# A nanobody against a cyanobacterial HEAT-repeat protein

The target is a PBS lyase HEAT domain repeat-containing protein from Cyanobacteriota, possibly a single domain of it.

Target sequence: MQAVEKASSSEELVKAVWALSRSQSEAAIPMLIKVLGFNNPGAAIAAVEGLVQLGDVAVPTLIRDLDGYDYGARAWAIRALSRIANPEALEILLDAATSDFSLSVRRGAAKGLGELRWDVLPSDARETAQRKVLETLKTVATDEEWIVRYAAIVGLESLAKQVFTAEIQDYLKQRQEAELDLTARSRTELALQKLK

The binder is a 123-residue nanobody, starting from: QVQLVESGGGLVQAGGSLRLSCAASGRTFSRLNMAWFRQAPGKEREFVAAVGRLGLPYYADSVKGRFTISRDNAKNTVFLQMNSLKPEDTAVYYCAASRFLLELFYRGSDPYWGQGTQVTVSS

Backbone model:
């Protein structure tokens, strides 16, 4: 942590943040989150990797401070939450997948929604949450950006491996017919093949 | 800090309806997940319903289809519409709030609690 505070150049900062992330120390979580606001993409990437490697233990701090972040820090925090895929972040990811200005954030949130770990929720809450994820991923599958639609297909495949398999297969068949981007259409075909 | 004040409890006959309100004070209501719990005499406090920051509702199996939770962020208020009431629904109903939805489901140490409102369902 002192190396991050003492860094005097971008290169020193990035190296210090990678060292901090590799420590896998829970005590580093506040500093890793603070780095997300330094306007240094290399340092932010390193900090996100550290938060993702720490996993569920980072989630409370990421969420607690979320509305206090500047936009850039918030976007990086959402990327970390997407990769951790803890359902505590469910509504944050639902909103980010449909509404964030950054297509990179929308992509990450769509994939994260499909990877949510449902055993973290009590069993009587799972179907409600899973239905909302399905509804949201169908919306994101019609995003204006093909690469976001692609991510929604990935998310739908991941969800279908757990629940709603036949319903999602039927939707993907319809989506394949409507999809004009060849790469996103090919991904839809792959998803259908993997779900067989 | 958040202060929660419940209202709308009372006596009602089986099959009847009540609507509970919980008014929250403080500037962070939109960041909070909200829930209702209930406690009958001699029993542990139990989960009834929750609503997430963005309005996604959750229900205990015993109340699904009869109770509806909702929130109005402009009024800093959460509601519980209770229909088809049964004598078994008799309890003190408590409003709860947390930044963490899982804390409400698993009753962690940090939720804010109201003081409760009595609901009595007569046969």

The site is mostly helical and spans three stretches of the target: Pro60 to Asp67, an acidic segment from Asn86 to Asp95, and Val120 to Lys132. Numbering is sequential along each chain and follows no antibody scheme. All structures and effects on binding are computed, and none is measured. Each candidate is compared with the parent sequence, meaning the best design up to that point.

## The CDR2 and CDR3 contacts

The first candidate carries Phe105Val in CDR3, where the phenyl ring rests against target Leu121, Pro122 and Ala125. Predicted binding is greatly reduced. The complex cannot be modelled reliably, probably because valine is too short to cover this nonpolar patch.

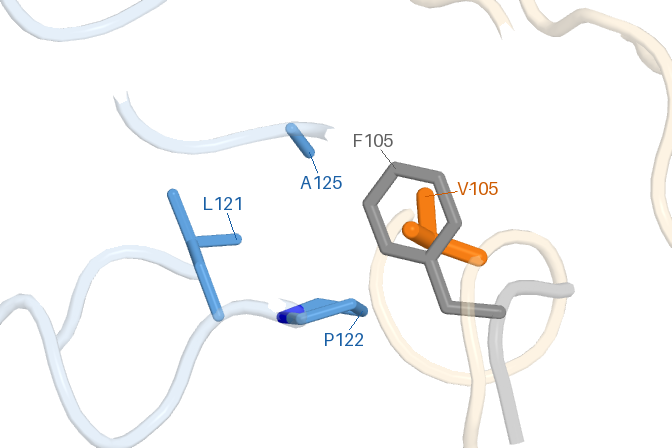
Phe105Val near target Leu121, Pro122 and Ala125, with the old side chain gray, the new one orange and target residues blue. In every panel, a dashed line is a polar contact in that particular model; some don't hold up in repeat predictions, and the text doesn't count them.

Tyr58Asp replaces a CDR2 ring that lies against target Ala125. It is predicted to be strongly deleterious, and no dependable binding mode emerges. Aspartate removes the ring and brings a negative charge toward target Asp124, and either could be costly.

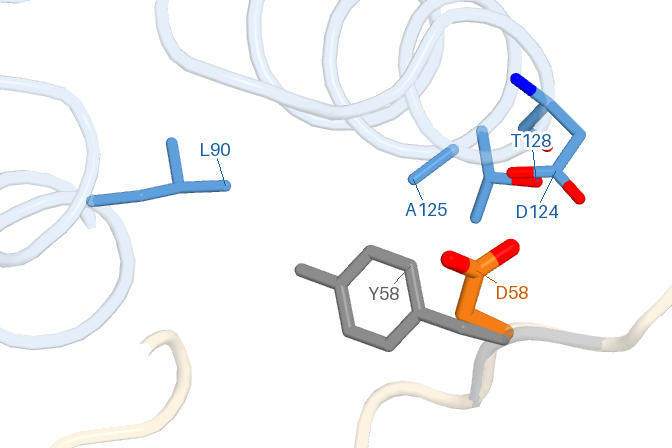
Tyr58Asp laid onto the parent's pose, with target Leu90, Asp124, Ala125 and Thr128.

Gly55Lys/Leu102His alters both loops. Binder Gly55 makes a backbone hydrogen bond to target Glu91, while Leu102 makes one to Glu88 and also contacts the side chains of Glu88 and Val120. The pair underperforms badly in silico, leaving the binder's placement uncertain. Lysine may crowd the CDR2 turn and histidine may fit poorly beside Val120, but the effects cannot be separated.

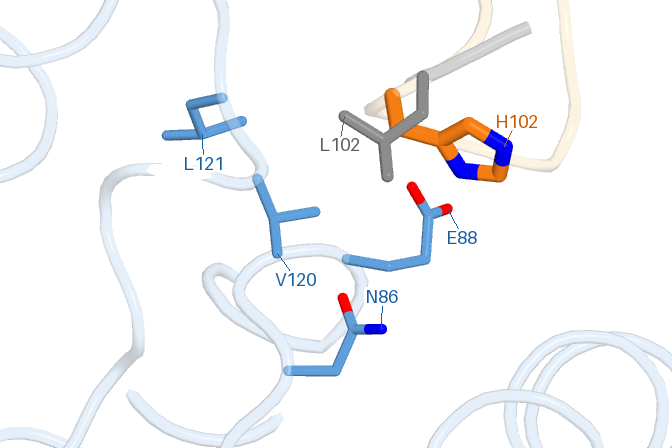
Leu102His with target Asn86, Glu88, Val120 and Leu121.

Pro57Ala changes a CDR2 residue that only grazes target Thr128. Predicted binding is improved, and this becomes the parent sequence. Alanine is just as peripheral, and binder Arg99 loses its contact with target Arg64, so the contacts do not explain the gain. Releasing proline's backbone constraint may help the loop settle.

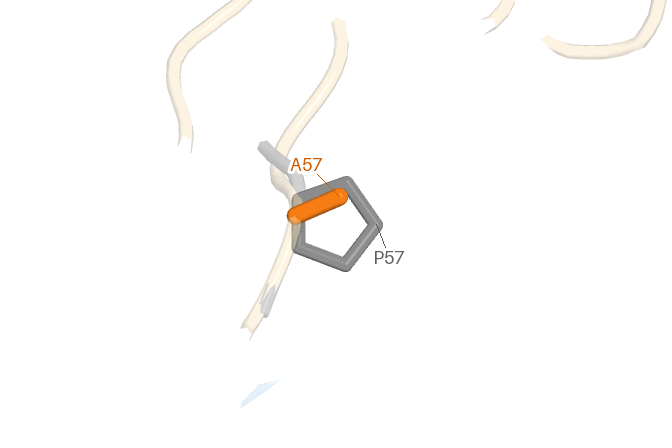
Pro57Ala, with no target residue close enough to be drawn.

In Tyr58Pro/Leu101Tyr, the outgoing tyrosine contacts target Ala125 and Thr128, and the leucine hydrogen-bonds through its backbone to Glu88. The combination is predicted to be highly deleterious and yields no trustworthy complex. Losing the ring at 58 is a plausible cause, although the larger residue at 101 may contribute.

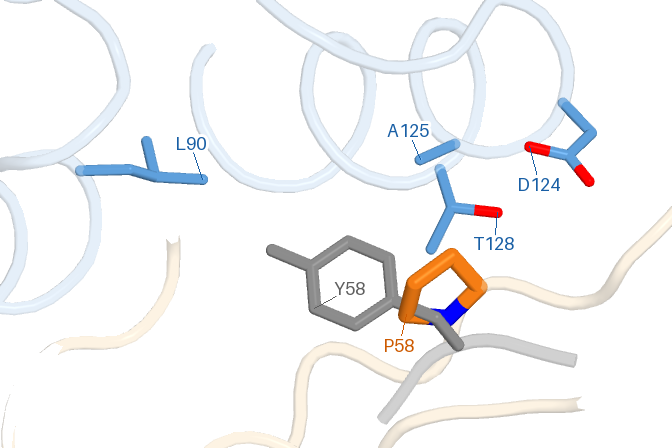
Tyr58Pro with target Leu90, Asp124, Ala125 and Thr128.

## The Pro60 patch and the adjoining loops

Phe100Gln removes a CDR3 ring that sits against target Pro60, Ile63 and Glu88. It outperforms the parent sequence in silico and is carried forward. Glutamine keeps only the Pro60 contact, so added packing is not the reason. A neutral polar group may suit a patch bordered by charged residues.

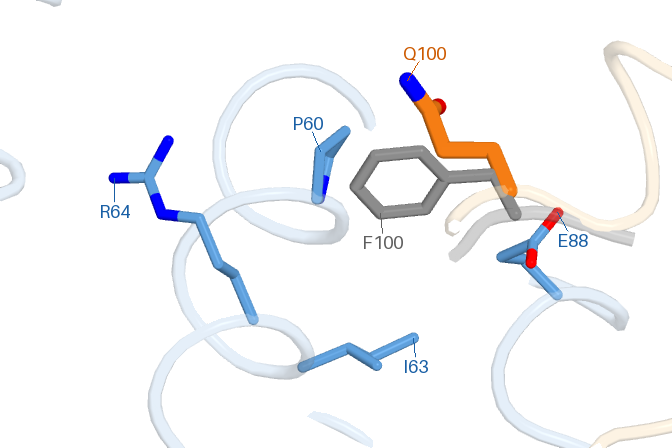
Phe100Gln with target Pro60, Ile63, Arg64 and Glu88.

Ala57His revisits the position at the fringe of target Thr128. Predicted binding is sharply reduced. Histidine still only brushes Thr128, but binder Tyr58 loses its contact with that residue, while Leu54 gains target Ile92 and Leu102 gains Leu121. Bulk at 57 may shift the loop, which would fit alanine ranking above both proline and histidine.

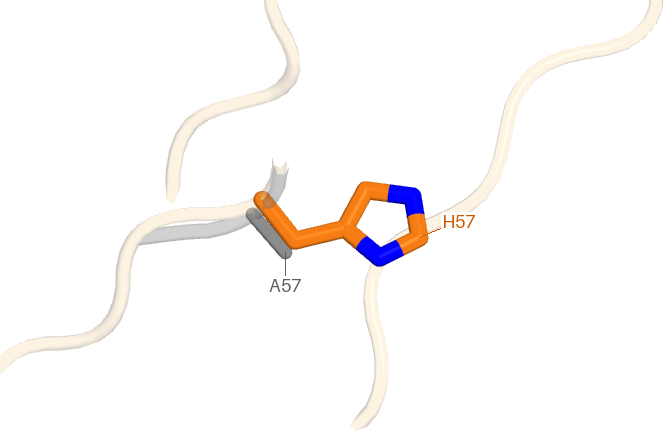
Ala57His, with no target residue near enough to show.

Arg53Lys/Leu102Asn replaces an arginine that forms a salt bridge with target Asp67 and a backbone hydrogen bond to Glu91, along with the leucine beside Glu88 and Val120. This candidate underperforms by a wide margin in silico and has no reliable modelled arrangement. Both polar replacements of Leu102 thus accompany large losses, suggesting a need for nonpolar contact, though neither is tested alone.

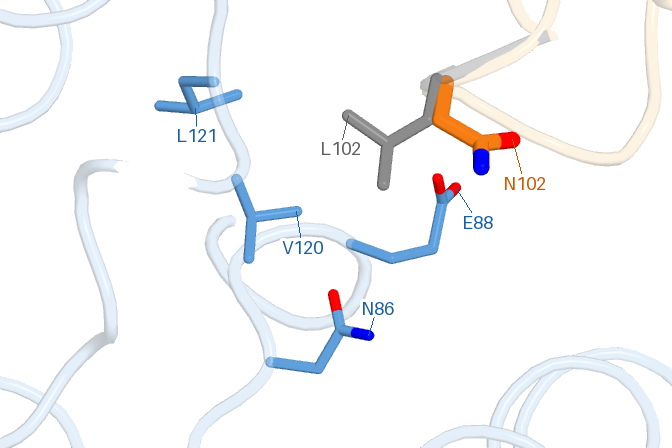
Leu102Asn placed on the parent's pose, with target Asn86, Glu88, Val120 and Leu121.

Gln100Lys puts a charge where glutamine touches target Pro60. The mutation is predicted to be deleterious. Lysine keeps that contact, while binder Leu102 trades target Val120 for Leu121. Repulsion from nearby target Arg64 is a possible reason.

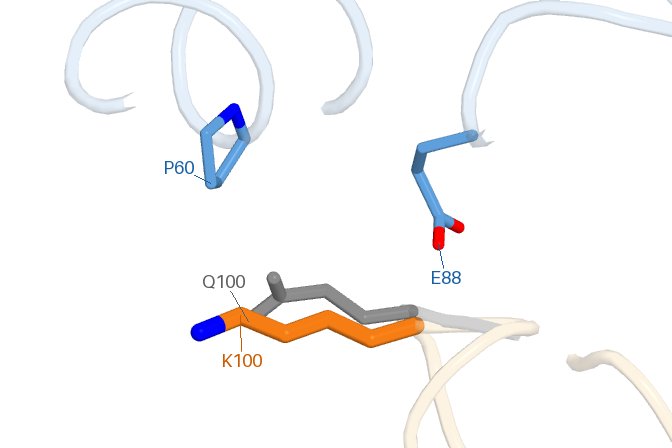
Gln100Lys with target Pro60 and Glu88.

## The Ala125 helix and the Asp67 edge

Tyr58Phe/Pro111Val removes the hydroxyl from the ring lying on target Ala125 and Thr128, and replaces a CDR3 proline with no persistent target contact. The pair is predicted to be beneficial and joins the parent sequence. Phenylalanine keeps both contacts, so the hydroxyl appears dispensable, and Val111 stays clear of the target. The gain could come from a less polar ring or an indirect effect on CDR3.

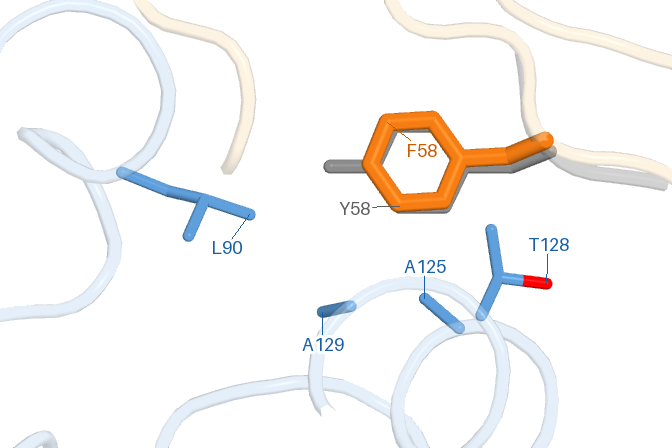
Tyr58Phe with target Leu90, Ala125, Thr128 and Ala129.

The next candidate is Arg53His/Tyr59Asp/Gln100Tyr. In the parent, Arg53 bonds to target Asp67 and Glu91, Tyr59 skims Asp124, and Gln100 touches Pro60. Predicted binding is improved, and all three mutations are retained. Tyr100 contacts target Pro60, Ile63 and Glu88 and hydrogen-bonds to the Pro60 backbone. His53 keeps the backbone bond to Glu91 but not the salt bridge, and Asp59 remains marginal. Binder Arg31 also gains packing against target Asp67, as does Leu54 against Asp95. Tyrosine may combine the coverage of phenylalanine with the polarity of glutamine, but its contribution is not isolated.

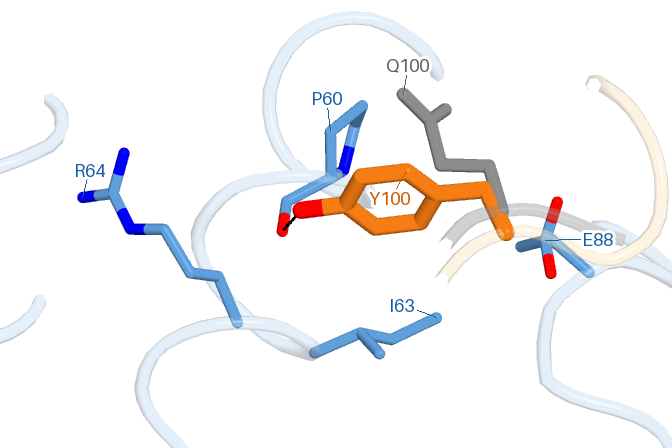
Gln100Tyr with target Pro60, Ile63, Arg64 and Glu88.

Phe58Val/Leu101Lys/Glu103Gln changes the ring on target Ala125 and Thr128, a residue whose backbone bonds to Glu88, and a glutamate that scarcely reaches Glu88. Predicted binding is much reduced, and the complex is too uncertain to interpret. The CDR3 charge changes might seem suited to Glu88, but any benefit could be masked by the lost ring.

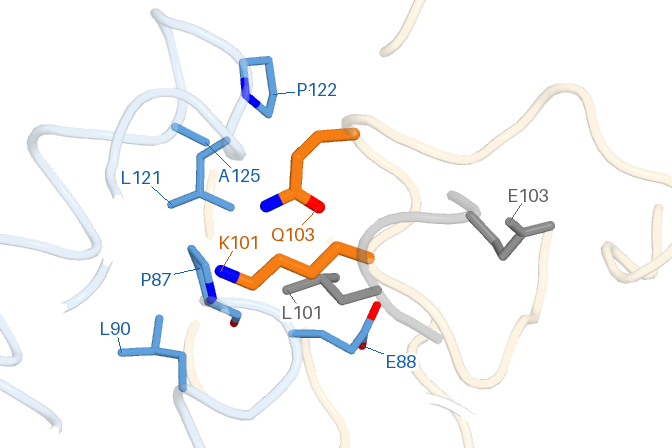
Leu101Lys/Glu103Gln overlaid on the parent's pose, with target Pro87, Glu88, Leu90, Leu121, Pro122 and Ala125.

## The nonpolar contacts across the site

Phe58Leu/Tyr100Leu exchanges two rings, one on target Ala125 and Thr128, the other on Pro60, Ile63 and Glu88. It is predicted to be strongly deleterious. Leu58 contacts Thr128 and Ala129 but leaves Ala125, and Leu100 loses Ile63 and the hydrogen bond to Pro60. Elsewhere, binder Leu56 gains target Leu94, Arg99 loses Arg64, and framework Asp61 approaches the like-charged target Glu127. Hydrophobicity alone seems insufficient at one or both positions.

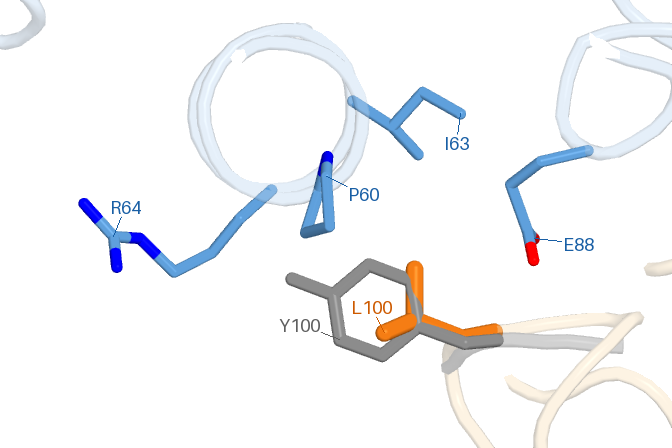
Tyr100Leu with target Pro60, Ile63, Arg64 and Glu88.

Leu56Ser shortens a CDR2 side chain nestled against target Leu90, Glu91 and Lys132, at a position whose backbone bonds to Glu91. It markedly underperforms the parent sequence in silico. Serine adds a hydrogen bond to Glu91 but gives up Leu90. Binder Phe58 shifts from target Ala125 toward Leu90 and Ala129, Leu54 loses Asp95, and Lys64 gains a hydrogen bond to Thr128. The new polar bonds apparently cannot replace leucine's packing.

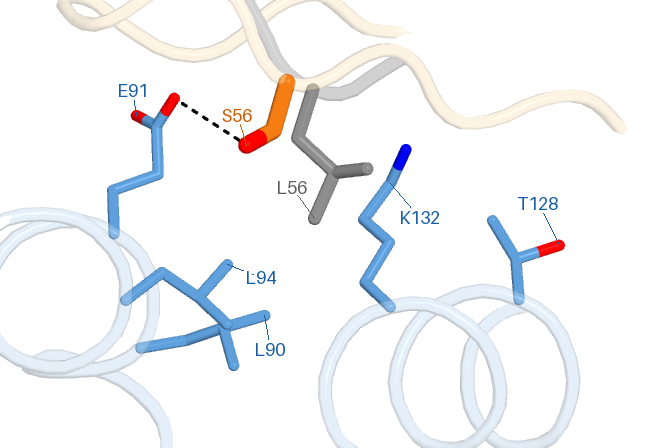
Leu56Ser with target Leu90, Glu91, Leu94, Thr128 and Lys132.

Phe105Met puts a flexible chain in place of the ring covering target Leu121, Pro122 and Ala125. Predicted binding is greatly reduced. Methionine makes only glancing contact with Ala125, and binder Leu102 moves from target Val120 to Leu121. Together with the valine result, this suggests that the patch needs a broad, flat side chain.

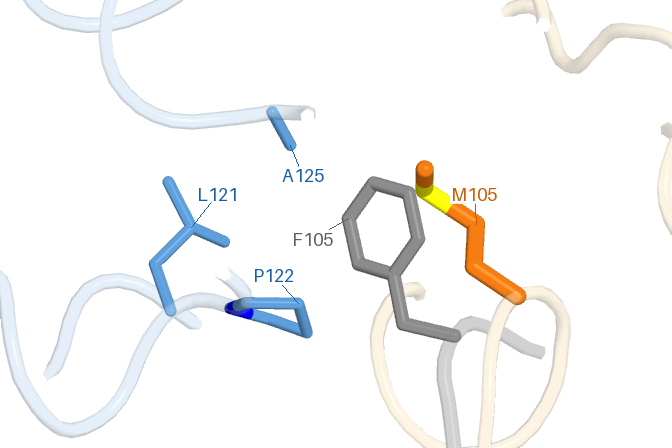
Phe105Met with target Leu121, Pro122 and Ala125.

## What the predictions favor

The best design overall differs from the start by Arg53His/Pro57Ala/Tyr58Phe/Tyr59Asp/Phe100Tyr/Pro111Val. Its predicted binding is greatly improved, and its interface is modelled with confidence.

Final sequence: QVQLVESGGGLVQAGGSLRLSCAASGRTFSRLNMAWFRQAPGKEREFVAAVGHLGLAFDADSVKGRFTISRDNAKNTVFLQMNSLKPEDTAVYYCAASRYLLELFYRGSDVYWGQGTQVTVSS

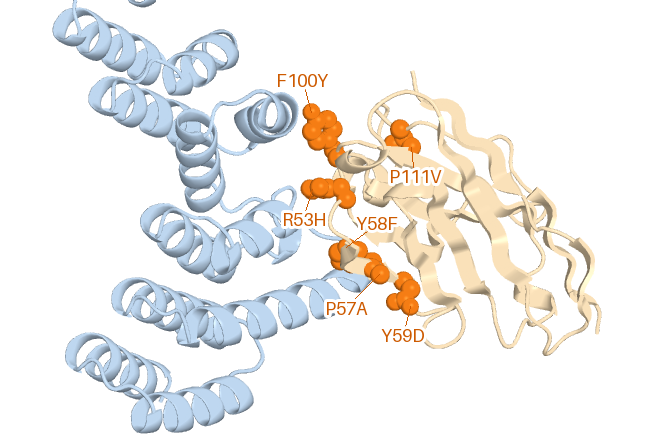
The whole final complex, with the target pale blue, the binder pale orange and side chains that differ from the start as orange spheres.

The predictions favor an interface anchored by backbone hydrogen bonds, from binder residues 53 to 56 to target Glu91 and from 101 and 102 to Glu88. Binder Tyr106 bonds to the target's Val120 backbone, and Arg31 and Arg99 form salt bridges with Asp67, although these three positions are never varied.

Around those anchors, the models favor phenylalanine at 105 over target Leu121, Pro122 and Ala125, an aromatic ring at 58 against Ala125 and Thr128, and leucine at 56 beside Leu90. Position 57 does best with a small alanine. Position 100 appears to prefer an uncharged hydrogen-bonding side chain near target Pro60, with tyrosine in the best design. Leucine at 102 and glycine at 55 are worth keeping, though the evidence comes only from combined mutations.

The changes to avoid, by these predictions, are nonaromatic residues at 58 or 105, a small polar residue at 56, bulk at 57 and positive charge at 100.